Antibody variants against an acylphosphatase

We begin with an antibody Fv that has no settled place on its target, an acylphosphatase from Pancrustacea: the prediction cannot say with confidence how the two sit together. All structures and binding outcomes here are computed, and none has been checked by experiment.

Here is the target: MAADDPLRNEPLVSVEFEVFGKVQGVYFPKYVRDICQQLGICGWVKNTKSGTILGKMQGPRALVDQMAQWLTNVGSPGSQIDRCEFTNWEGISRLQYKGYVIRF

And here is the starting design: VH: EVQLVQSGAEVKKPGASVKVSCKASGYTFTDYPMHWVRQAPGQGLEWIGYILPIINFTTYRRKFQGRVTMTADTSTSTVYMELSSLRSEDTAVYYCARRYGDYNALGYWGQGTLVTVSS VL: DVQVTQSPSSLSASVGDRVTITCRSSQSIEDSGLDNDISWYLHKPGKAPQLLIYEVSTRASGVPDRFSGSGSGTDFTLTISSLQPEDFATYYCQQYYLNLFTFGQGTKVEIK

Computed backbone of the complex, before any changes:
Amino acid sequence: MAADDPLRNEPLVSVEFEVFGKVQGVYFPKYVRDICQQLGICGWVKNTKSGTILGKMQGPRALVDQMAQWLTNVGSPGSQIDRCEFTNWEGISRLQYKGYVIRF
Amino acid sequence: EVQLVQSGAEVKKPGASVKVSCKASGYTFTDYPMHWVRQAPGQGLEWIGYILPIINFTTYRRKFQGRVTMTADTSTSTVYMELSSLRSEDTAVYYCARRYGDYNALGYWGQGTLVTVSS
Amino acid sequence: DVQVTQSPSSLSASVGDRVTITCRSSQSIEDSGLDNDISWYLHKPGKAPQLLIYEVSTRASGVPDRFSGSGSGTDFTLTISSLQPEDFATYYCQQYYLNLFTFGQGTKVEIK
């Protein structure tokens, strides 16, 4: 049997994130939802009353890592990211959300 | 109207490389990944991988890893797929394709590019 | 490695016949908490593939209602209720699973 496809044995992970900076009012949640949907990452994202972007993402570790890099280093056009904090990393045996949604 | 227009047919010798282009129009280029699928003569459809231009992310089926490179030029809304170290079994029609809405199905296809690899 | 197998590999039929094509996945995607995600395509020589069905049973826009899809677990079907002259083609199923797109080997539907 040939070597496995890129995501065949990739563990599923879950992580929460919070993005700090000038990150609201720049369509940040829309970009997060759209990219996560394109990558097949499930979860949710929201604007917080304190001015941050908060969310959760679940999927194959390599894809979650790609999204984490975007959340930390790129962000939506016009955003200025001071930092992104990741908490509650865990391995999971099954996905707990259907799709990726924006919460209010 | 979504349109995907590919570059013309190519004839190559074994060991060479080929670069096929796919120019997209009728939608916001960075909103969707661009997939590549091929069909060798007498064979079925075979998924190669995709590029997601918004974050410049690529994923390739393992059998192509190390031989395929996809790139995107957002200024021209064009994706390129380069396949190196060509062999006769790489002779195929190569298609670019885009998802149907937000679904995991390929609803829009380029016209196909025949790549012929012969000695 | 996820594999998708179609049956039959080919079939002969007449206009008006009911045609059923099956698609079997080596791995149920329900095991990862996902809904089944199977698409069906029609492909004619010299033309690009055409999406018929997505998400197991939903017809793409403009696809005639003689085409229907069903199934669950590892077994899925495409049915053509009354075959038309333009339906002689090769049909492919495609499974989506964790960012992997996998096509079946195809089913050729030929005129009898």

H: and L: mark the antibody's heavy and light chains, and residues without a prefix belong to the target. Numbering runs sequentially along each chain. Each variant is made from, and compared with, the best design so far, which we call the parent.

1. We pair H:P33V in CDR-H1 with H:L52H in CDR-H2. Without a reliable pose, we cannot say what either original residue touches. Predicted affinity falls, and we keep the starting design. The variant's placement is also uncertain, so contacts offer no explanation, and we cannot separate the two mutations.

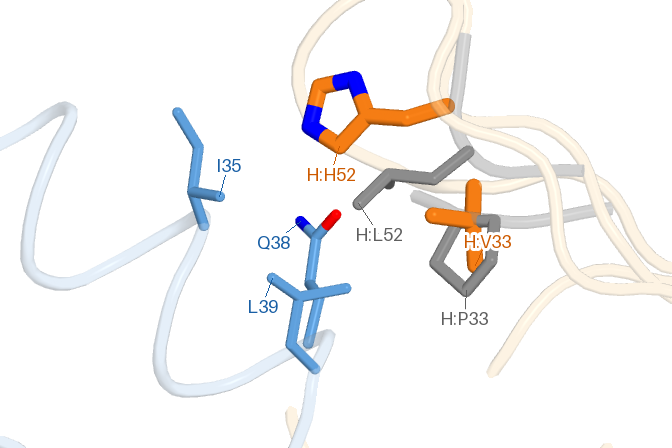
H:P33V and H:L52H are shown with I35, Q38 and L39, with old side chains gray, new ones orange and target residues blue. These views use one predicted model apiece and draw its polar contacts as dashes; some don't hold up in repeat predictions, and the text doesn't count them.

2. In CDR-L3, L:L98F puts an aromatic ring in place of a leucine whose contacts are likewise unknown. This variant is predicted to bind more tightly and becomes the parent. We now have a credible pose, with L:F98 against L12, P60 and L95. The broad ring probably anchors the loop on this hydrophobic patch.

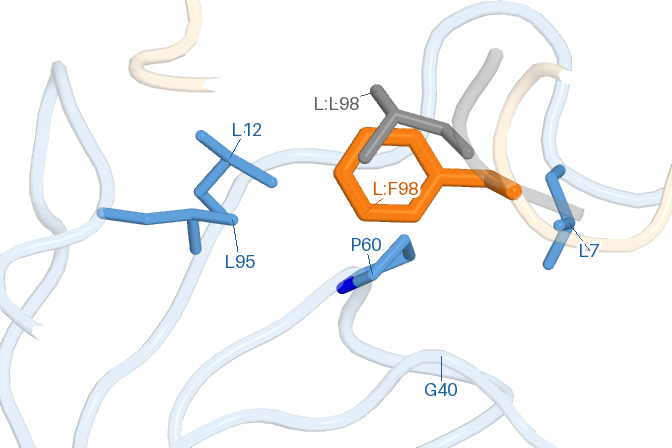
L:L98F is shown with L7, L12, G40, P60 and L95.

3. H:I55L moves the branch point of a CDR-H2 side chain that rests on I35 and W70. The modelled interface deteriorates, so isoleucine stays. The pose becomes uncertain again, suggesting that this helical surface needs a particular shape as well as hydrophobicity.

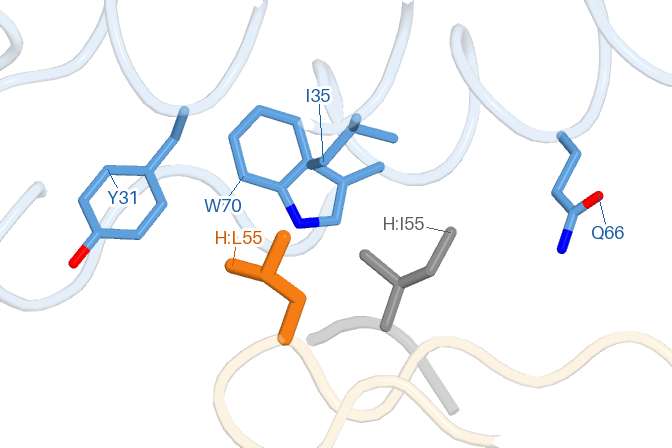
H:I55L appears with Y31, I35, Q66 and W70.

4. Back in CDR-L3, L:N99T replaces an asparagine lying against L39. Predicted affinity is about the same, and the parent stands. Threonine only grazes L7, L39 and L63, so one small polar residue seems able to stand in for another.

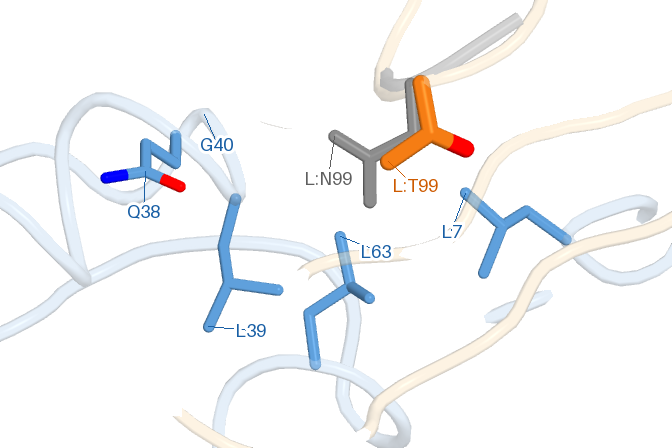
L:N99T is drawn with L7, Q38, L39, G40 and L63.

5. Next door, L:L100R brings a positive charge to a position where leucine touches D5. The modelled interface holds level, and we keep leucine. Arginine forms a salt bridge with D5 and meets P6, while H:R61 pairs with D4. The cost of taking these charges out of water may offset their attraction.

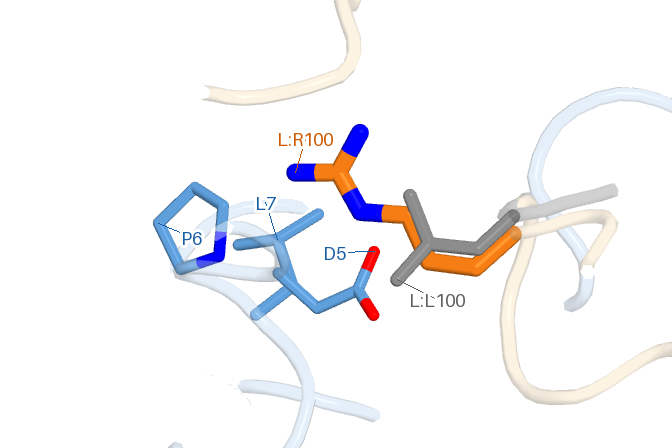
L:L100R is shown with D5, P6 and L7.

6. H:D31W replaces a CDR-H1 aspartate that forms a salt bridge with K30, sits near the like charge of D34, and hydrogen bonds through its backbone to Q38. Predicted affinity falls sharply, and the mutation is dropped. No dependable pose remains. Perhaps the bulky indole cannot fit beside these polar residues.

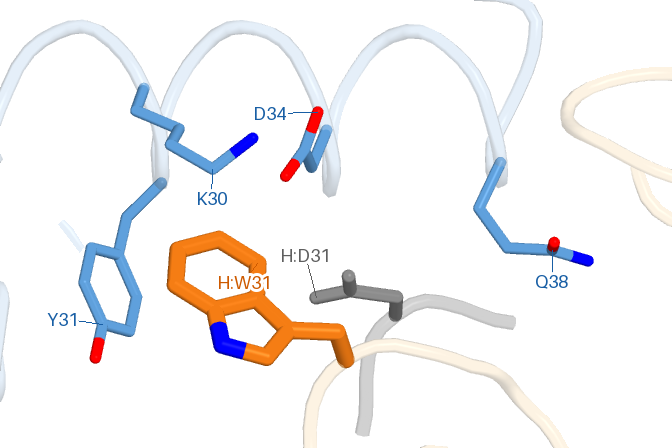
H:D31W appears with the target's K30, Y31, D34 and Q38.

7. H:D31Y puts tyrosine in place of the same aspartate, with its links to K30 and Q38. The variant is predicted to bind far more weakly, so aspartate stays. Again the pose is unresolved. Both aromatics remove a charge and add bulk, and either change could unsettle the loop.

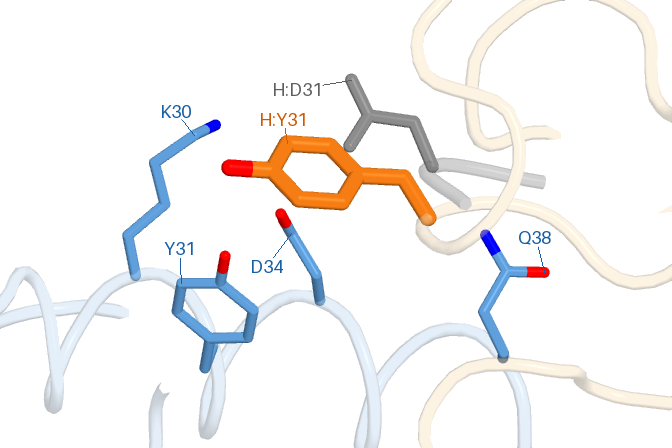
H:D31Y appears with the target's K30, Y31, D34 and Q38.

8. In CDR-L1, L:S32I replaces a serine whose backbone hydrogen bonds to the backbone of L95. Predicted affinity rises, and we carry this forward. Isoleucine keeps that bond and reaches L12, probably extending the hydrophobic contact around L:F98. Notice that the salt bridge from H:D31 to K30 disappears, so its loss alone is unlikely to explain the previous two results.

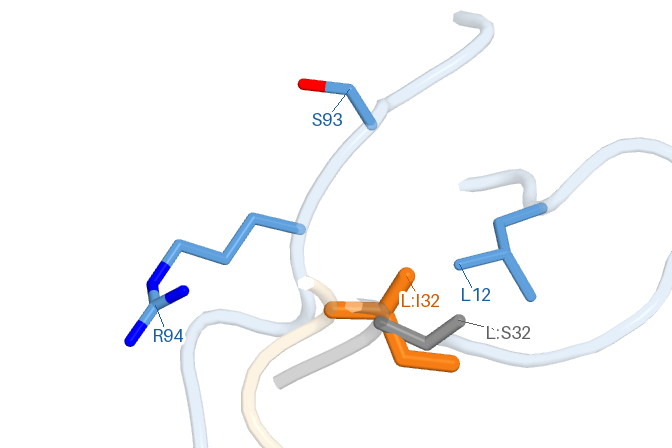
L:S32I is drawn with L12, S93 and R94.

9. H:F57P exchanges a CDR-H2 ring lying across L39, L63 and Q66 for proline. Predicted affinity is lower, and we retain phenylalanine. Proline makes no lasting contact, and H:L52 comes away from Q38 and L39. Salt bridges form elsewhere, to K30 and D4, but apparently cannot replace the lost packing. Proline may also distort the loop.

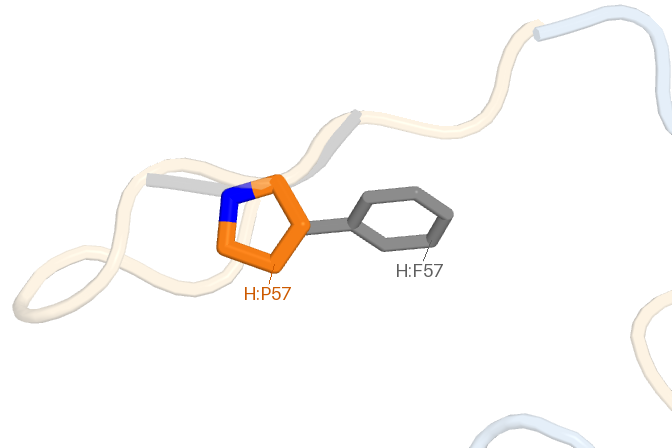
H:F57P is shown with the old binder laid onto the new pose and no target residue near enough to draw.

10. Now we combine H:I54Y in CDR-H2 with H:R99N in CDR-H3. The isoleucine contacts Y31 and I35, and the arginine hydrogen bonds to the backbone of Q38. Predicted affinity hardly moves, and neither mutation is kept. Tyrosine holds only Y31, and asparagine just brushes Q38. Neighbouring CDR-H2 residues trade contacts, so gains and losses may cancel, although each mutation's own effect is unknown.

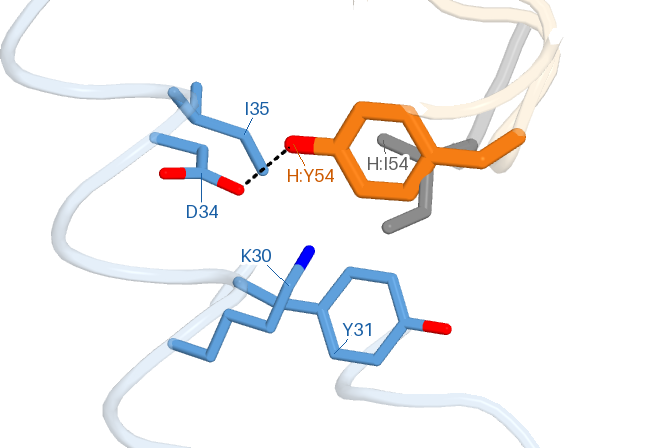
H:I54Y is shown with K30, Y31, D34 and I35, with the old binder laid onto the new pose.

11. L:L100W places tryptophan where leucine touches D5. The modelled interface improves, giving us a new parent. Tryptophan spreads along D4, D5, P6 and L7, while H:R61 gains a salt bridge with D4 and L:N99 a hydrogen bond to the backbone of Q38. Better packing against the target's N-terminal stretch is a plausible reason.

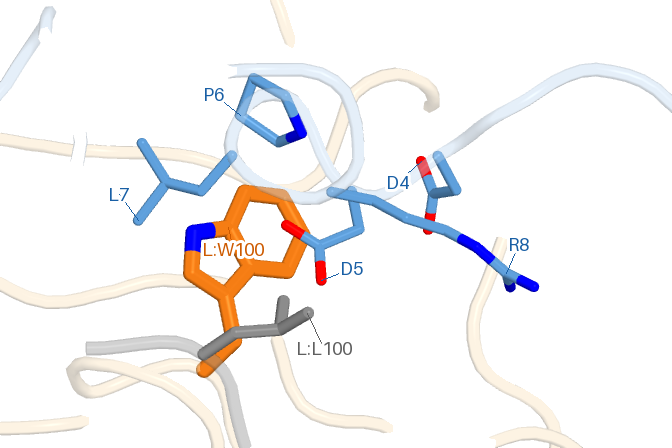
L:L100W appears with D4, D5, P6, L7 and R8.

12. H:F29L shrinks a CDR-H1 residue that has no persistent contact with the target. Predicted affinity is higher, and the mutation joins the parent. Leucine makes no lasting contact either, but H:I55 regains the contact with W70 that it loses in variant 11. The effect may be indirect, through how the heavy-chain loops are supported.

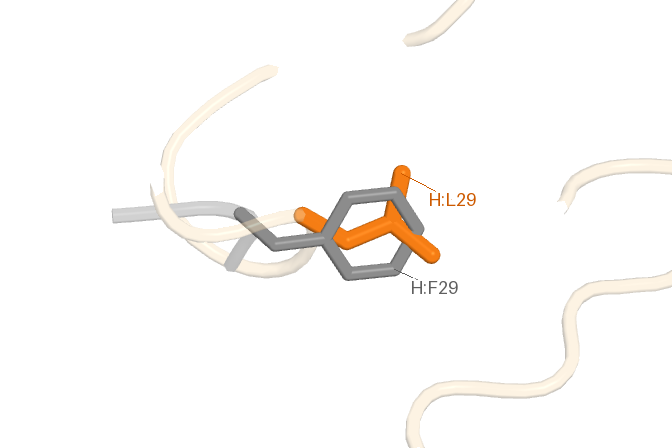
H:F29L is shown with no target residue close enough to draw.

13. H:L52E introduces a carboxylate where leucine lies against Q38 and L39. The modelled interface deteriorates badly, and we stay with the parent. Glutamate keeps Q38 but loses L39, and L:D1 gives up hydrogen bonds to the backbone of D4 and D5. Partly burying a charge beside a hydrophobic surface is the likely cost.

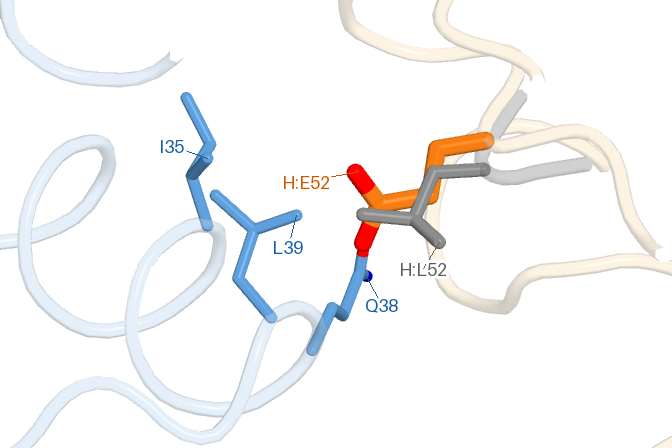
H:L52E is drawn with I35, Q38 and L39.

14. In CDR-L1, L:I29L alters a residue with no stable hold on the target. Predicted affinity is essentially unchanged, so isoleucine remains. Leucine does not engage the target either, while L:F98 picks up G59 and L:D1 loses touch with D4. The position seems to tolerate either isomer.

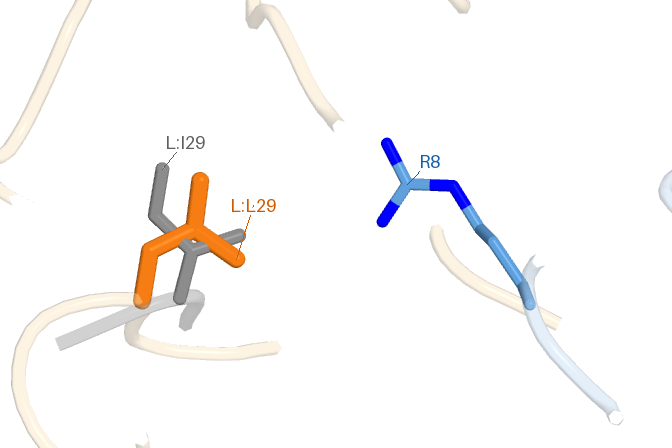
L:I29L is shown with R8.

15. L:W100Y swaps one aromatic for another at a position that, in the current parent, touches D5 and P6. The variant is predicted to bind about as tightly, and the parent keeps tryptophan. Tyrosine meets the same residues, which suggests that the full indole is unnecessary.

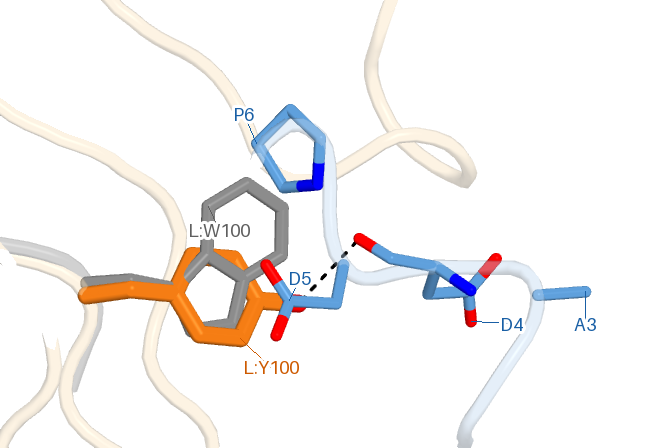
L:W100Y appears with A3, D4, D5 and P6.

16. H:L52V and L:W100V together put valines in place of the leucine on Q38 and L39 and the tryptophan on D5 and P6. Predicted affinity rises, and we keep both. H:V52 touches Q38, and L:V100 sits against P6 and L7. H:W47 and H:T59 now reach P6, and H:R62 bonds to the backbone of D5, while L:D1 loses contacts with A3 and D4. Smaller side chains may let the target's N-terminus settle closer to the heavy chain, but we cannot credit either mutation alone.

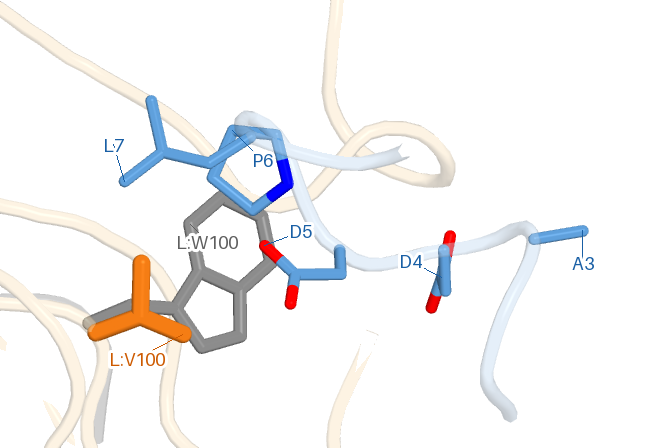
L:W100V is drawn with A3, D4, D5, P6 and L7.

Variant 16 is the best design overall, and it is predicted to bind far more tightly than the start, in a confidently modelled pose. It differs from the start by H:F29L, H:L52V, L:S32I, L:L98F and L:L100V.

Here is its sequence: VH: EVQLVQSGAEVKKPGASVKVSCKASGYTLTDYPMHWVRQAPGQGLEWIGYIVPIINFTTYRRKFQGRVTMTADTSTSTVYMELSSLRSEDTAVYYCARRYGDYNALGYWGQGTLVTVSS VL: DVQVTQSPSSLSASVGDRVTITCRSSQSIEDIGLDNDISWYLHKPGKAPQLLIYEVSTRASGVPDRFSGSGSGTDFTLTISSLQPEDFATYYCQQYYFNVFTFGQGTKVEIK

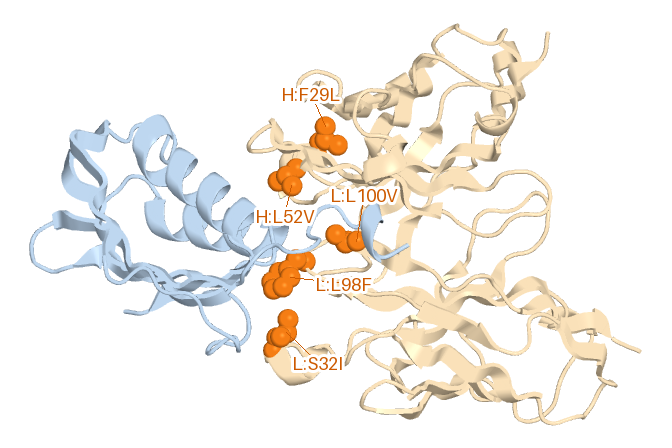
The whole final complex is shown with the target pale blue, the binder pale orange and the side chains that differ from the start as orange spheres.

So what does this target want from a binder? The predictions favor well-fitted hydrophobic side chains in three places. On the patch formed by L12, P60 and L95, they favor the aromatic ring of L:F98 with aliphatic L:I32 nearby, its backbone bonded to L95.

On the helical face, they favor the branched H:I55 against I35, L39 and W70, and the ring of H:F57 across L39, L63 and Q66. Around Q38, they favor a compact nonpolar residue such as H:V52 and the small, acidic H:D31, which bonds through its backbone. H:L29 appears to help indirectly.

Along the N-terminal stretch, the favored arrangement has L:V100 on P6 and L7, with framework residues such as H:W47 and H:R62 joining in. That valine is tested only alongside H:V52, and tryptophan or tyrosine also serves in its position.

The predictions argue against large aromatics in place of H:D31, a negative charge in place of H:V52, leucine in place of H:I55 and proline in place of H:F57. They also give little reason to chase salt bridges, since adding them does not reliably raise predicted affinity here.